# Tuning a minibinder against an archaeal PadR-family protein

The target, an archaeal transcription regulator PadR N-terminal domain-containing protein: MVAEHPLANGISVRAFRTGFLKLAILQLVGARPMHGYAIMKEIERLTTSGWRPSPGSIYPTLQELVDSGLLSSRPEGRKQVYEITPLGERVLADALEHTRRGIVSLQKLLDYRPE

The starting minibinder, 85 residues long: SIEEEKKSVEDLVVDTYKEALKGEPDGEEIAEEARETAKKVLDKYGEIAIHALKFFLGMMMAFIKLGVDVREPLRDALEFLKSLV

The site is mostly helical. Binder helix 3 lays Phe55 against target Gly102, Ser105 and Leu106, and Phe63 against target Ala15, Phe16, Gly19 and Phe20, with Met59 between them. From binder helix 4, Glu72 forms a salt bridge with target Arg14, and Pro73 rests on target Ala15.

All structures and binding effects described here are computed predictions, not measurements. Each mutant changes the working design, meaning the best binder so far, and is compared with it.

## Mutant 1

Introduced into the binder, Phe55Lys + Phe63Tyr gives a predicted affinity that is severely compromised. No reliable complex emerges. A charge beside target Leu106 or a hydroxyl near target Gly19 could each be costly, but their effects cannot be separated.

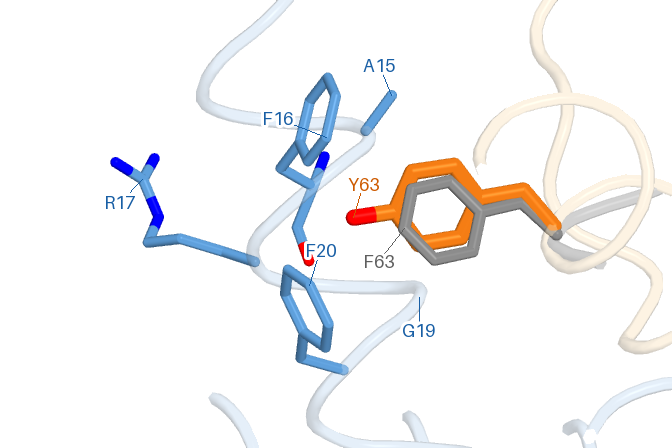
Phe63Tyr laid onto the earlier pose near target Phe16, Gly19 and Phe20, with the old side chain gray, the new one orange and target residues blue. Each close-up shows one of several predicted models, with close polar atoms joined by dashes; only those that persist from model to model count as bonds in the text.

## Mutant 2

Phe63Leu on the binder: predicted binding is down against the working design. Its placement becomes uncertain. Leucine is still hydrophobic, but probably cannot cover the patch around target Gly19 as a broad ring does.

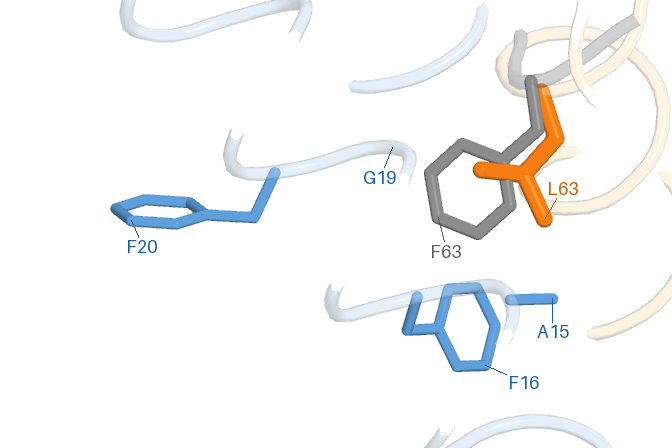
Phe63Leu beside target Ala15, Phe16, Gly19 and Phe20.

## Mutant 3

Checked in silico, Glu72Val + Pro73Trp looks like a major downgrade. There is no dependable pose to inspect, though valine cannot keep the salt bridge to target Arg14, and tryptophan may crowd target Ala15.

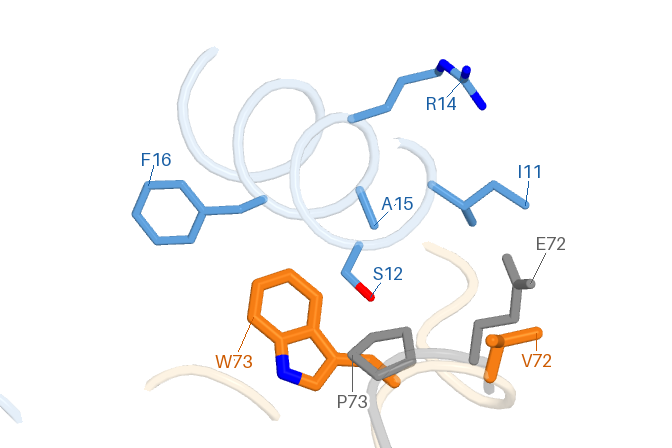
Glu72Val + Pro73Trp near target Ser12, Arg14 and Ala15.

## Mutant 4

Here's the takeaway for Phe55Ser: predicted binding deteriorates sharply. This change alone leaves the docking unresolved. Target Gly102, having no side chain, offers a ring room to lie against the helix, and serine is presumably too small and polar to substitute.

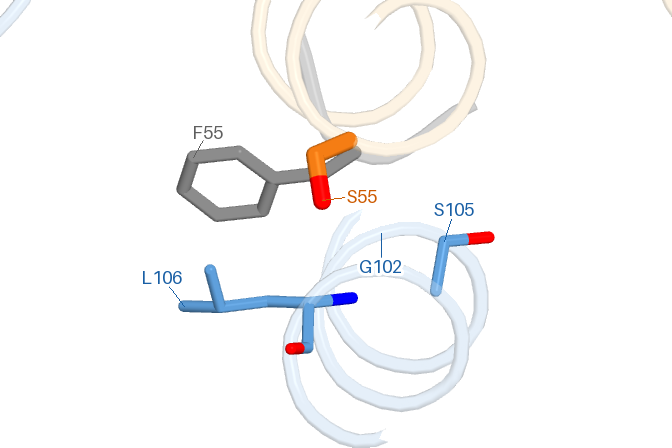
Phe55Ser facing target Gly102, Ser105 and Leu106.

## Mutant 5

With Met59Ile + Phe63Trp + Leu66Lys, modelled affinity is badly compromised. No convincing arrangement is found. The original methionine and phenylalanine share target Phe16 and Phe20, while the leucine meets target Lys22 and Leu23. Branching, bulk or like-charge repulsion could each disturb this cluster.

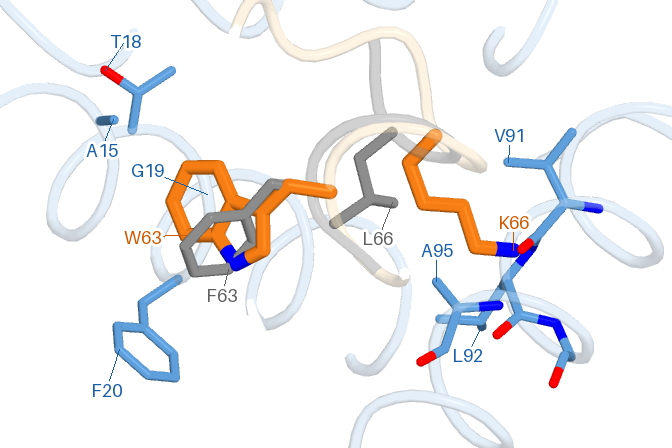
Phe63Trp + Leu66Lys laid onto the earlier pose near target Gly19, Phe20 and Ala95.

## Mutant 6

Phe56Ala + Glu72Ile takes computed binding down. The changes remove a ring that meets target Phe16 and the acid that pairs with target Arg14. Either loss might matter, and the bound geometry is too uncertain to say more.

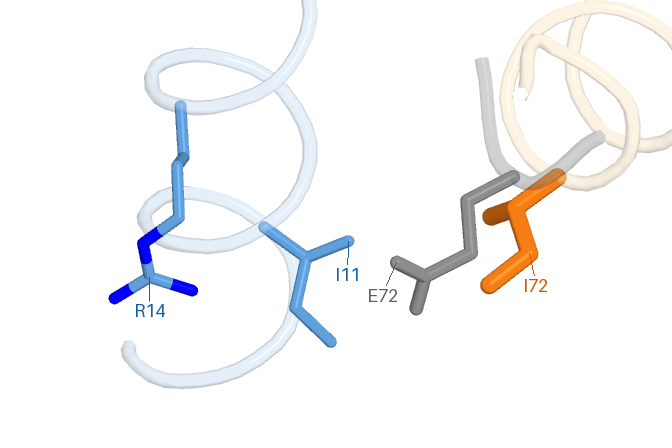
Glu72Ile near target Ile11 and Arg14.

## Mutant 7

In silico, Pro73Asp looks like an upgrade. Where proline simply rests on target Ala15, aspartate forms a salt bridge with target Arg14 and a hydrogen bond to the backbone of target Ser12. These polar contacts seem to outweigh binder Val68 losing touch with target Lys22. This mutant becomes the working design.

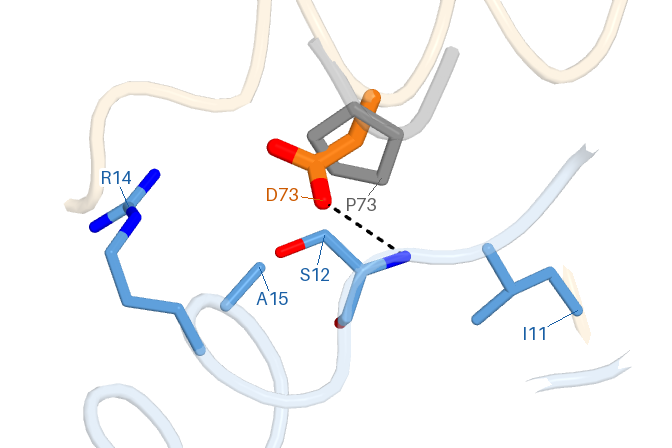
Pro73Asp among target Ile11, Ser12, Arg14 and Ala15.

## Mutant 8

For His51Tyr + Ala62Met + Val70Ile, the prediction is that binding deteriorates. Tyrosine keeps target Lys108 and Leu109 and adds Tyr112. Methionine keeps target Ala95 and adds Thr99, while isoleucine, like valine, only grazes target Ala15. The added contacts do not explain the decline.

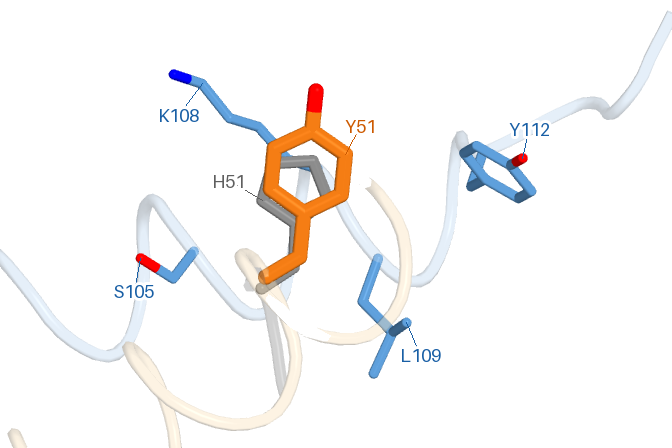
His51Tyr beside target Lys108, Leu109 and Tyr112.

## Mutant 9

Introducing Leu66Phe + Asp76Thr leaves the expected affinity greatly weakened, without a trustworthy pose. The aspartate only skims target Asn9, whereas the leucine fits against target Lys22, Leu23 and Ala95. I suspect crowding by the new ring, though the pair does not isolate it.

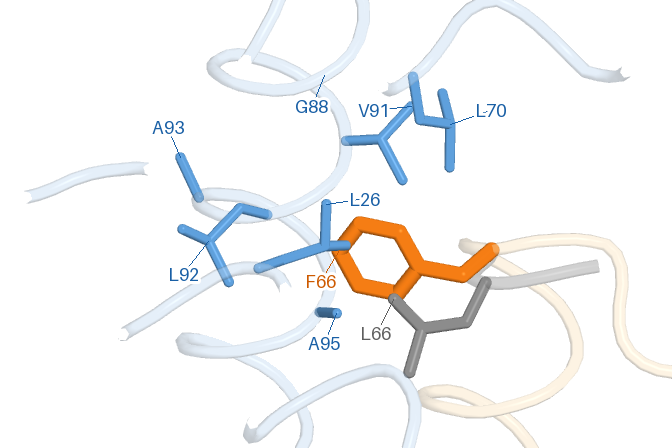
Leu66Phe laid onto the earlier pose near target Leu26, Val91 and Ala95.

## Mutant 10

Phe55Gln + Phe80Leu on the binder: predicted binding is far down. No clear docking survives. Glutamine puts a polar amide where a ring covered target Gly102 and Leu106. Binder Phe80 has no persistent target contact here, so any effect of replacing it may be indirect.

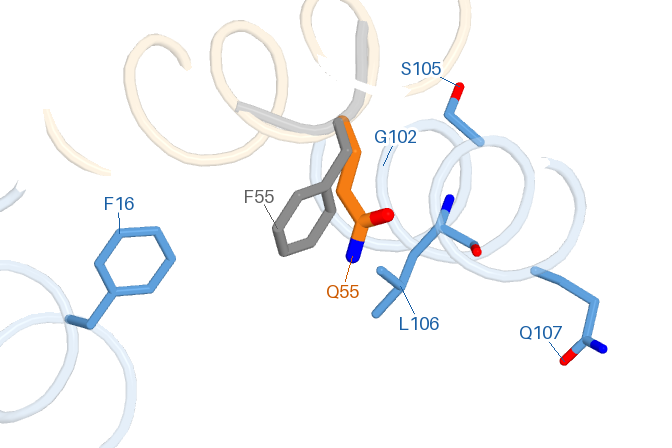
Phe55Gln laid onto the earlier pose near target Phe16, Gly102 and Leu106.

## Mutant 11

Checked computationally, Phe55Asn + Phe63Asn looks like a steep downgrade. The binder cannot be placed with confidence. Small amides are probably poor replacements for the rings over target Gly102 and Gly19, offering less surface and costing more to strip of water.

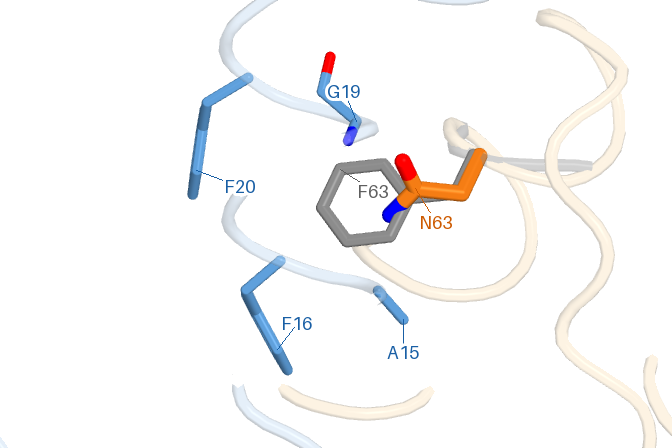
Phe63Asn laid onto the earlier pose near target Phe16, Gly19 and Phe20.

## Mutant 12

The takeaway for Ile48Tyr + Phe55Tyr + Ala77Gly: modelled binding deteriorates. Binder Tyr48 keeps target Tyr112 and adds Leu109, while binder Tyr55 keeps target Gly102 and Leu106 and adds Ser105. Contacts alone do not account for the loss. Burying a hydroxyl may be costly, or glycine may loosen binder helix 4.

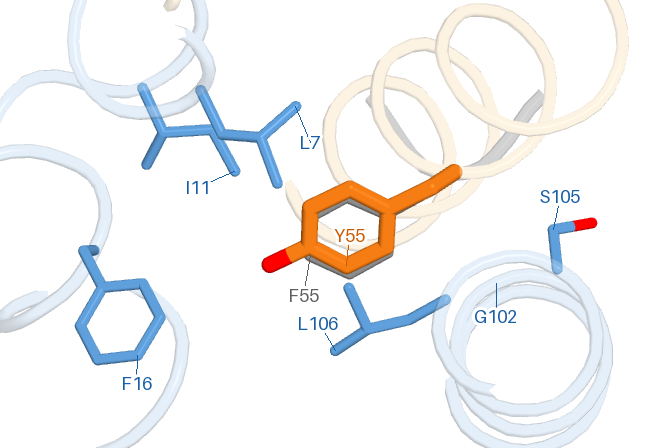
Phe55Tyr near target Phe16, Gly102, Ser105 and Leu106.

## Mutant 13

Introduced together, Lys54Ala + Gly58Glu give a greatly improved predicted affinity. Glycine hardly reaches target His98, but glutamate hydrogen-bonds to it, lies against target Arg101 and Gly102, and forms a salt bridge with that arginine. Alanine, like the lysine before it, only brushes target Ser105.

Elsewhere, binder Ala52 gains target Leu109, and binder Asp73 loses its hydrogen bond to target Ser12. The glutamate offers a plausible explanation, but removing a nearby positive charge may also help. Both changes are carried forward.

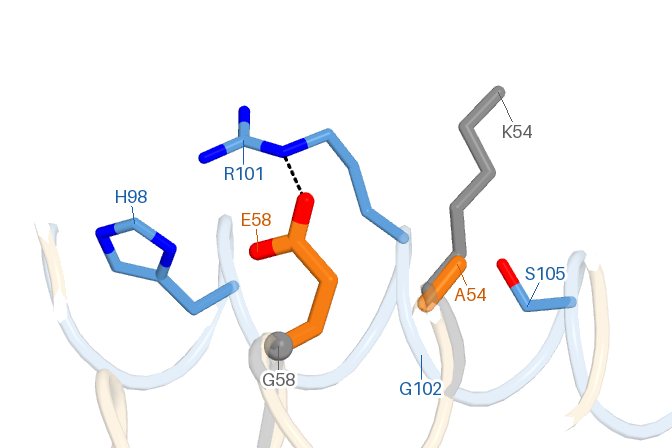
Lys54Ala + Gly58Glu facing target His98, Arg101 and Ser105.

## Mutant 14

Ala54Asp + Phe55Tyr + Phe63Ala sends computed binding far below that of the working design. Aspartate gains a hydrogen bond to target Ser105, and tyrosine retains the old ring's partners. Alanine, however, gives up the whole patch around target Gly19, which is probably the largest cost.

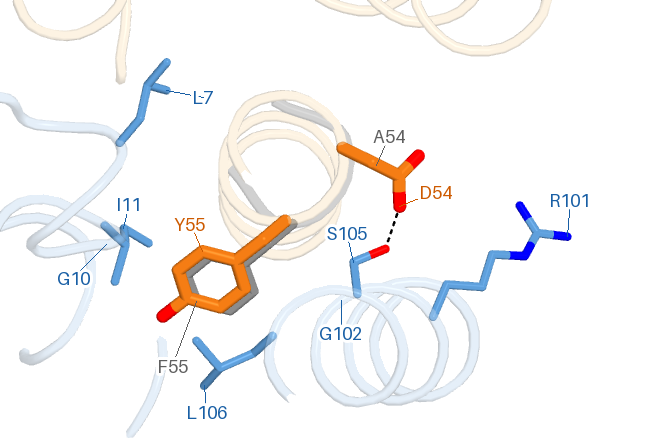
Ala54Asp + Phe55Tyr near target Gly102, Ser105 and Leu106.

## Mutant 15

In silico, His51Gly + Phe56Leu + Glu58Asn looks like a downgrade. Asparagine preserves the hydrogen bond to target His98 but not the salt bridge to Arg101, and glycine surrenders the packing against target Lys108 and Leu109. Leucine's new contact with target Ile11 apparently does not compensate.

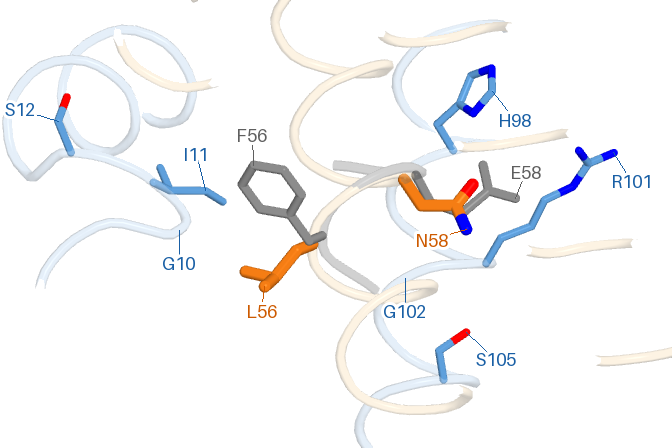
Phe56Leu + Glu58Asn near target Ile11, His98 and Arg101.

## Mutant 16

Here's the takeaway for Met60Phe + Lys65Pro + Asp76Ser: predicted binding improves. Binder Met60 has no stable target contact by this stage, whereas Phe60 meets target Phe16, as binder Phe56 now does again. Serine only grazes target Pro6 and Ile11, and binder Asp73 regains the backbone of target Ser12.

Proline sacrifices the salt bridge to target Asp94 and packing on His98, and it usually strains a helix. Better aromatic packing may outweigh that, but no change is tested alone. All three enter the working design.

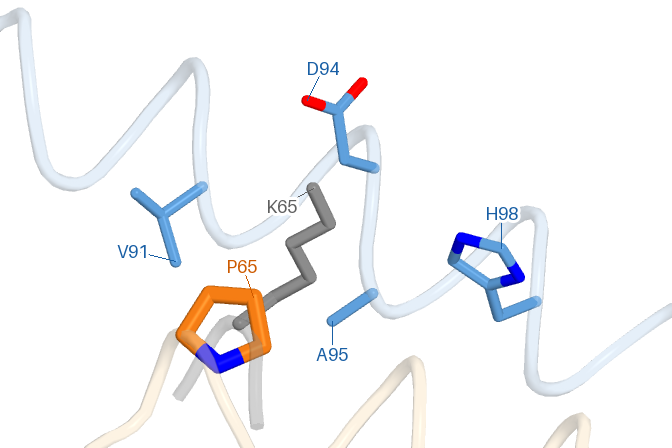
Lys65Pro beside target Val91, Asp94 and His98.

## Mutant 17

Introduced into the binder, Ser83Tyr leaves predicted affinity about the same. Serine makes no lasting target contact and tyrosine merely brushes target Met1, as befits a peripheral position. The change is not kept.

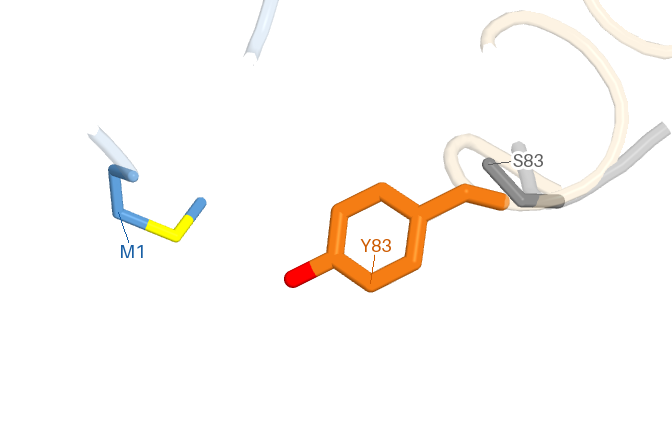
Ser83Tyr near target Met1.

## Mutant 18

Glu47Thr + Phe55Arg + Phe63Asp on the binder: expected binding is down sharply, with no credible complex. Besides altering the residue against target Tyr112, this mutant puts charges at both largely nonpolar ring sites, where burial is likely expensive.

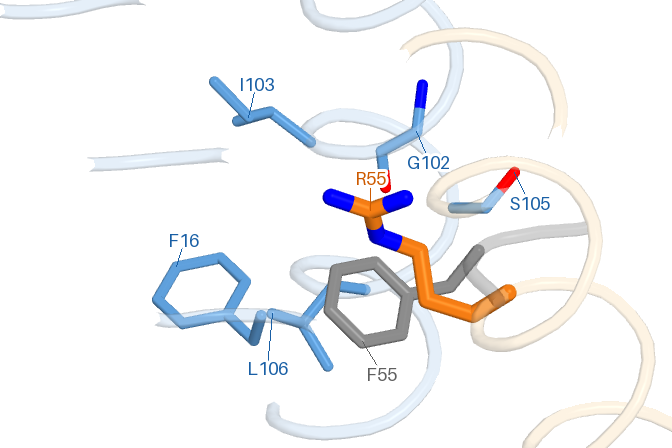
Phe55Arg near target Phe16, Gly102 and Leu106.

## Mutant 19

Checked in silico, Phe63Leu + Asp73Glu looks like a large downgrade. Leucine retains only target Gly19 from the ring's patch. Glutamate still touches target Ile11 but loses the hydrogen bonding to Ser12, perhaps because it is too long. Binder Phe55 and Phe56 also let go of target Phe16, and binder Glu58 loses its salt bridge.

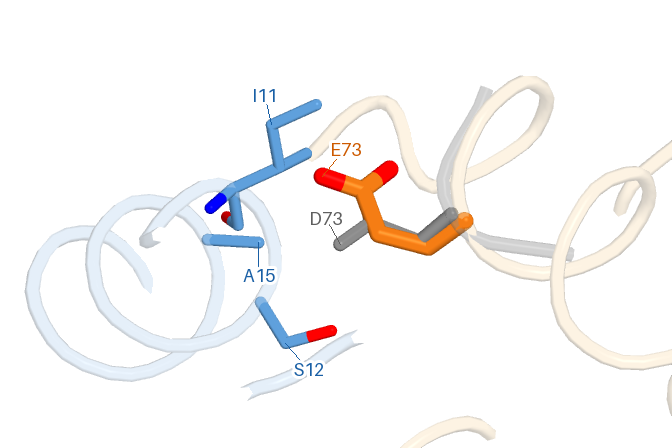
Asp73Glu beside target Ile11, Ser12 and Ala15.

## The final design

The best design is mutant 16: SIEEEKKSVEDLVVDTYKEALKGEPDGEEIAEEARETAKKVLDKYGEIAIHALAFFLEMFMAFIPLGVDVREDLRSALEFLKSLV

It carries Lys54Ala + Gly58Glu + Met60Phe + Lys65Pro + Pro73Asp + Asp76Ser. Its interface is confidently modelled, and its predicted binding is far better than that of the starting design.

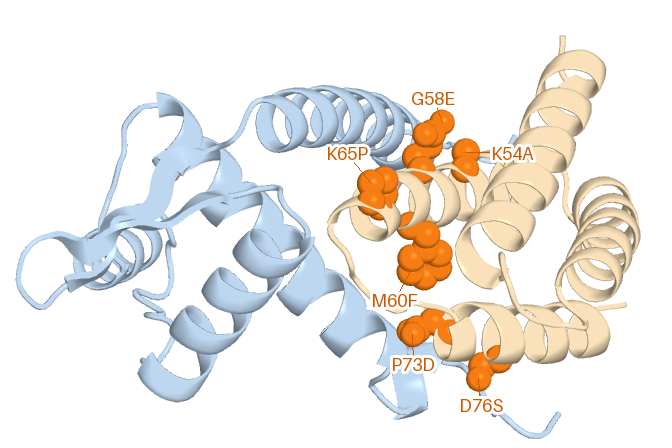
The final complex, with the target pale blue, the binder pale orange and side chains that differ from the start as orange spheres.

## What this target wants

The predictions favor phenylalanine at binder positions 55 and 63, lying over target Gly102 and Gly19 respectively. Every mutant replacing either fares worse, although only Phe55Ser and Phe63Leu are tested alone. Around them, the favored design gathers binder Phe56, Met59 and Phe60 on target Phe16, and keeps binder Leu66 against target Lys22 and Leu23 and binder His51 against target Lys108 and Leu109.

Beside this hydrophobic core, the models prefer acids of suitable reach: aspartate at binder position 73, near target Ser12 and Arg14, and glutamate at binder position 58, for target His98 and Arg101. Only the aspartate's benefit is isolated.

They argue against small, polar or charged replacements for the two central rings and, less directly, against extra bulk at binder positions 63 and 66. Added contacts alone do not guarantee better predicted binding.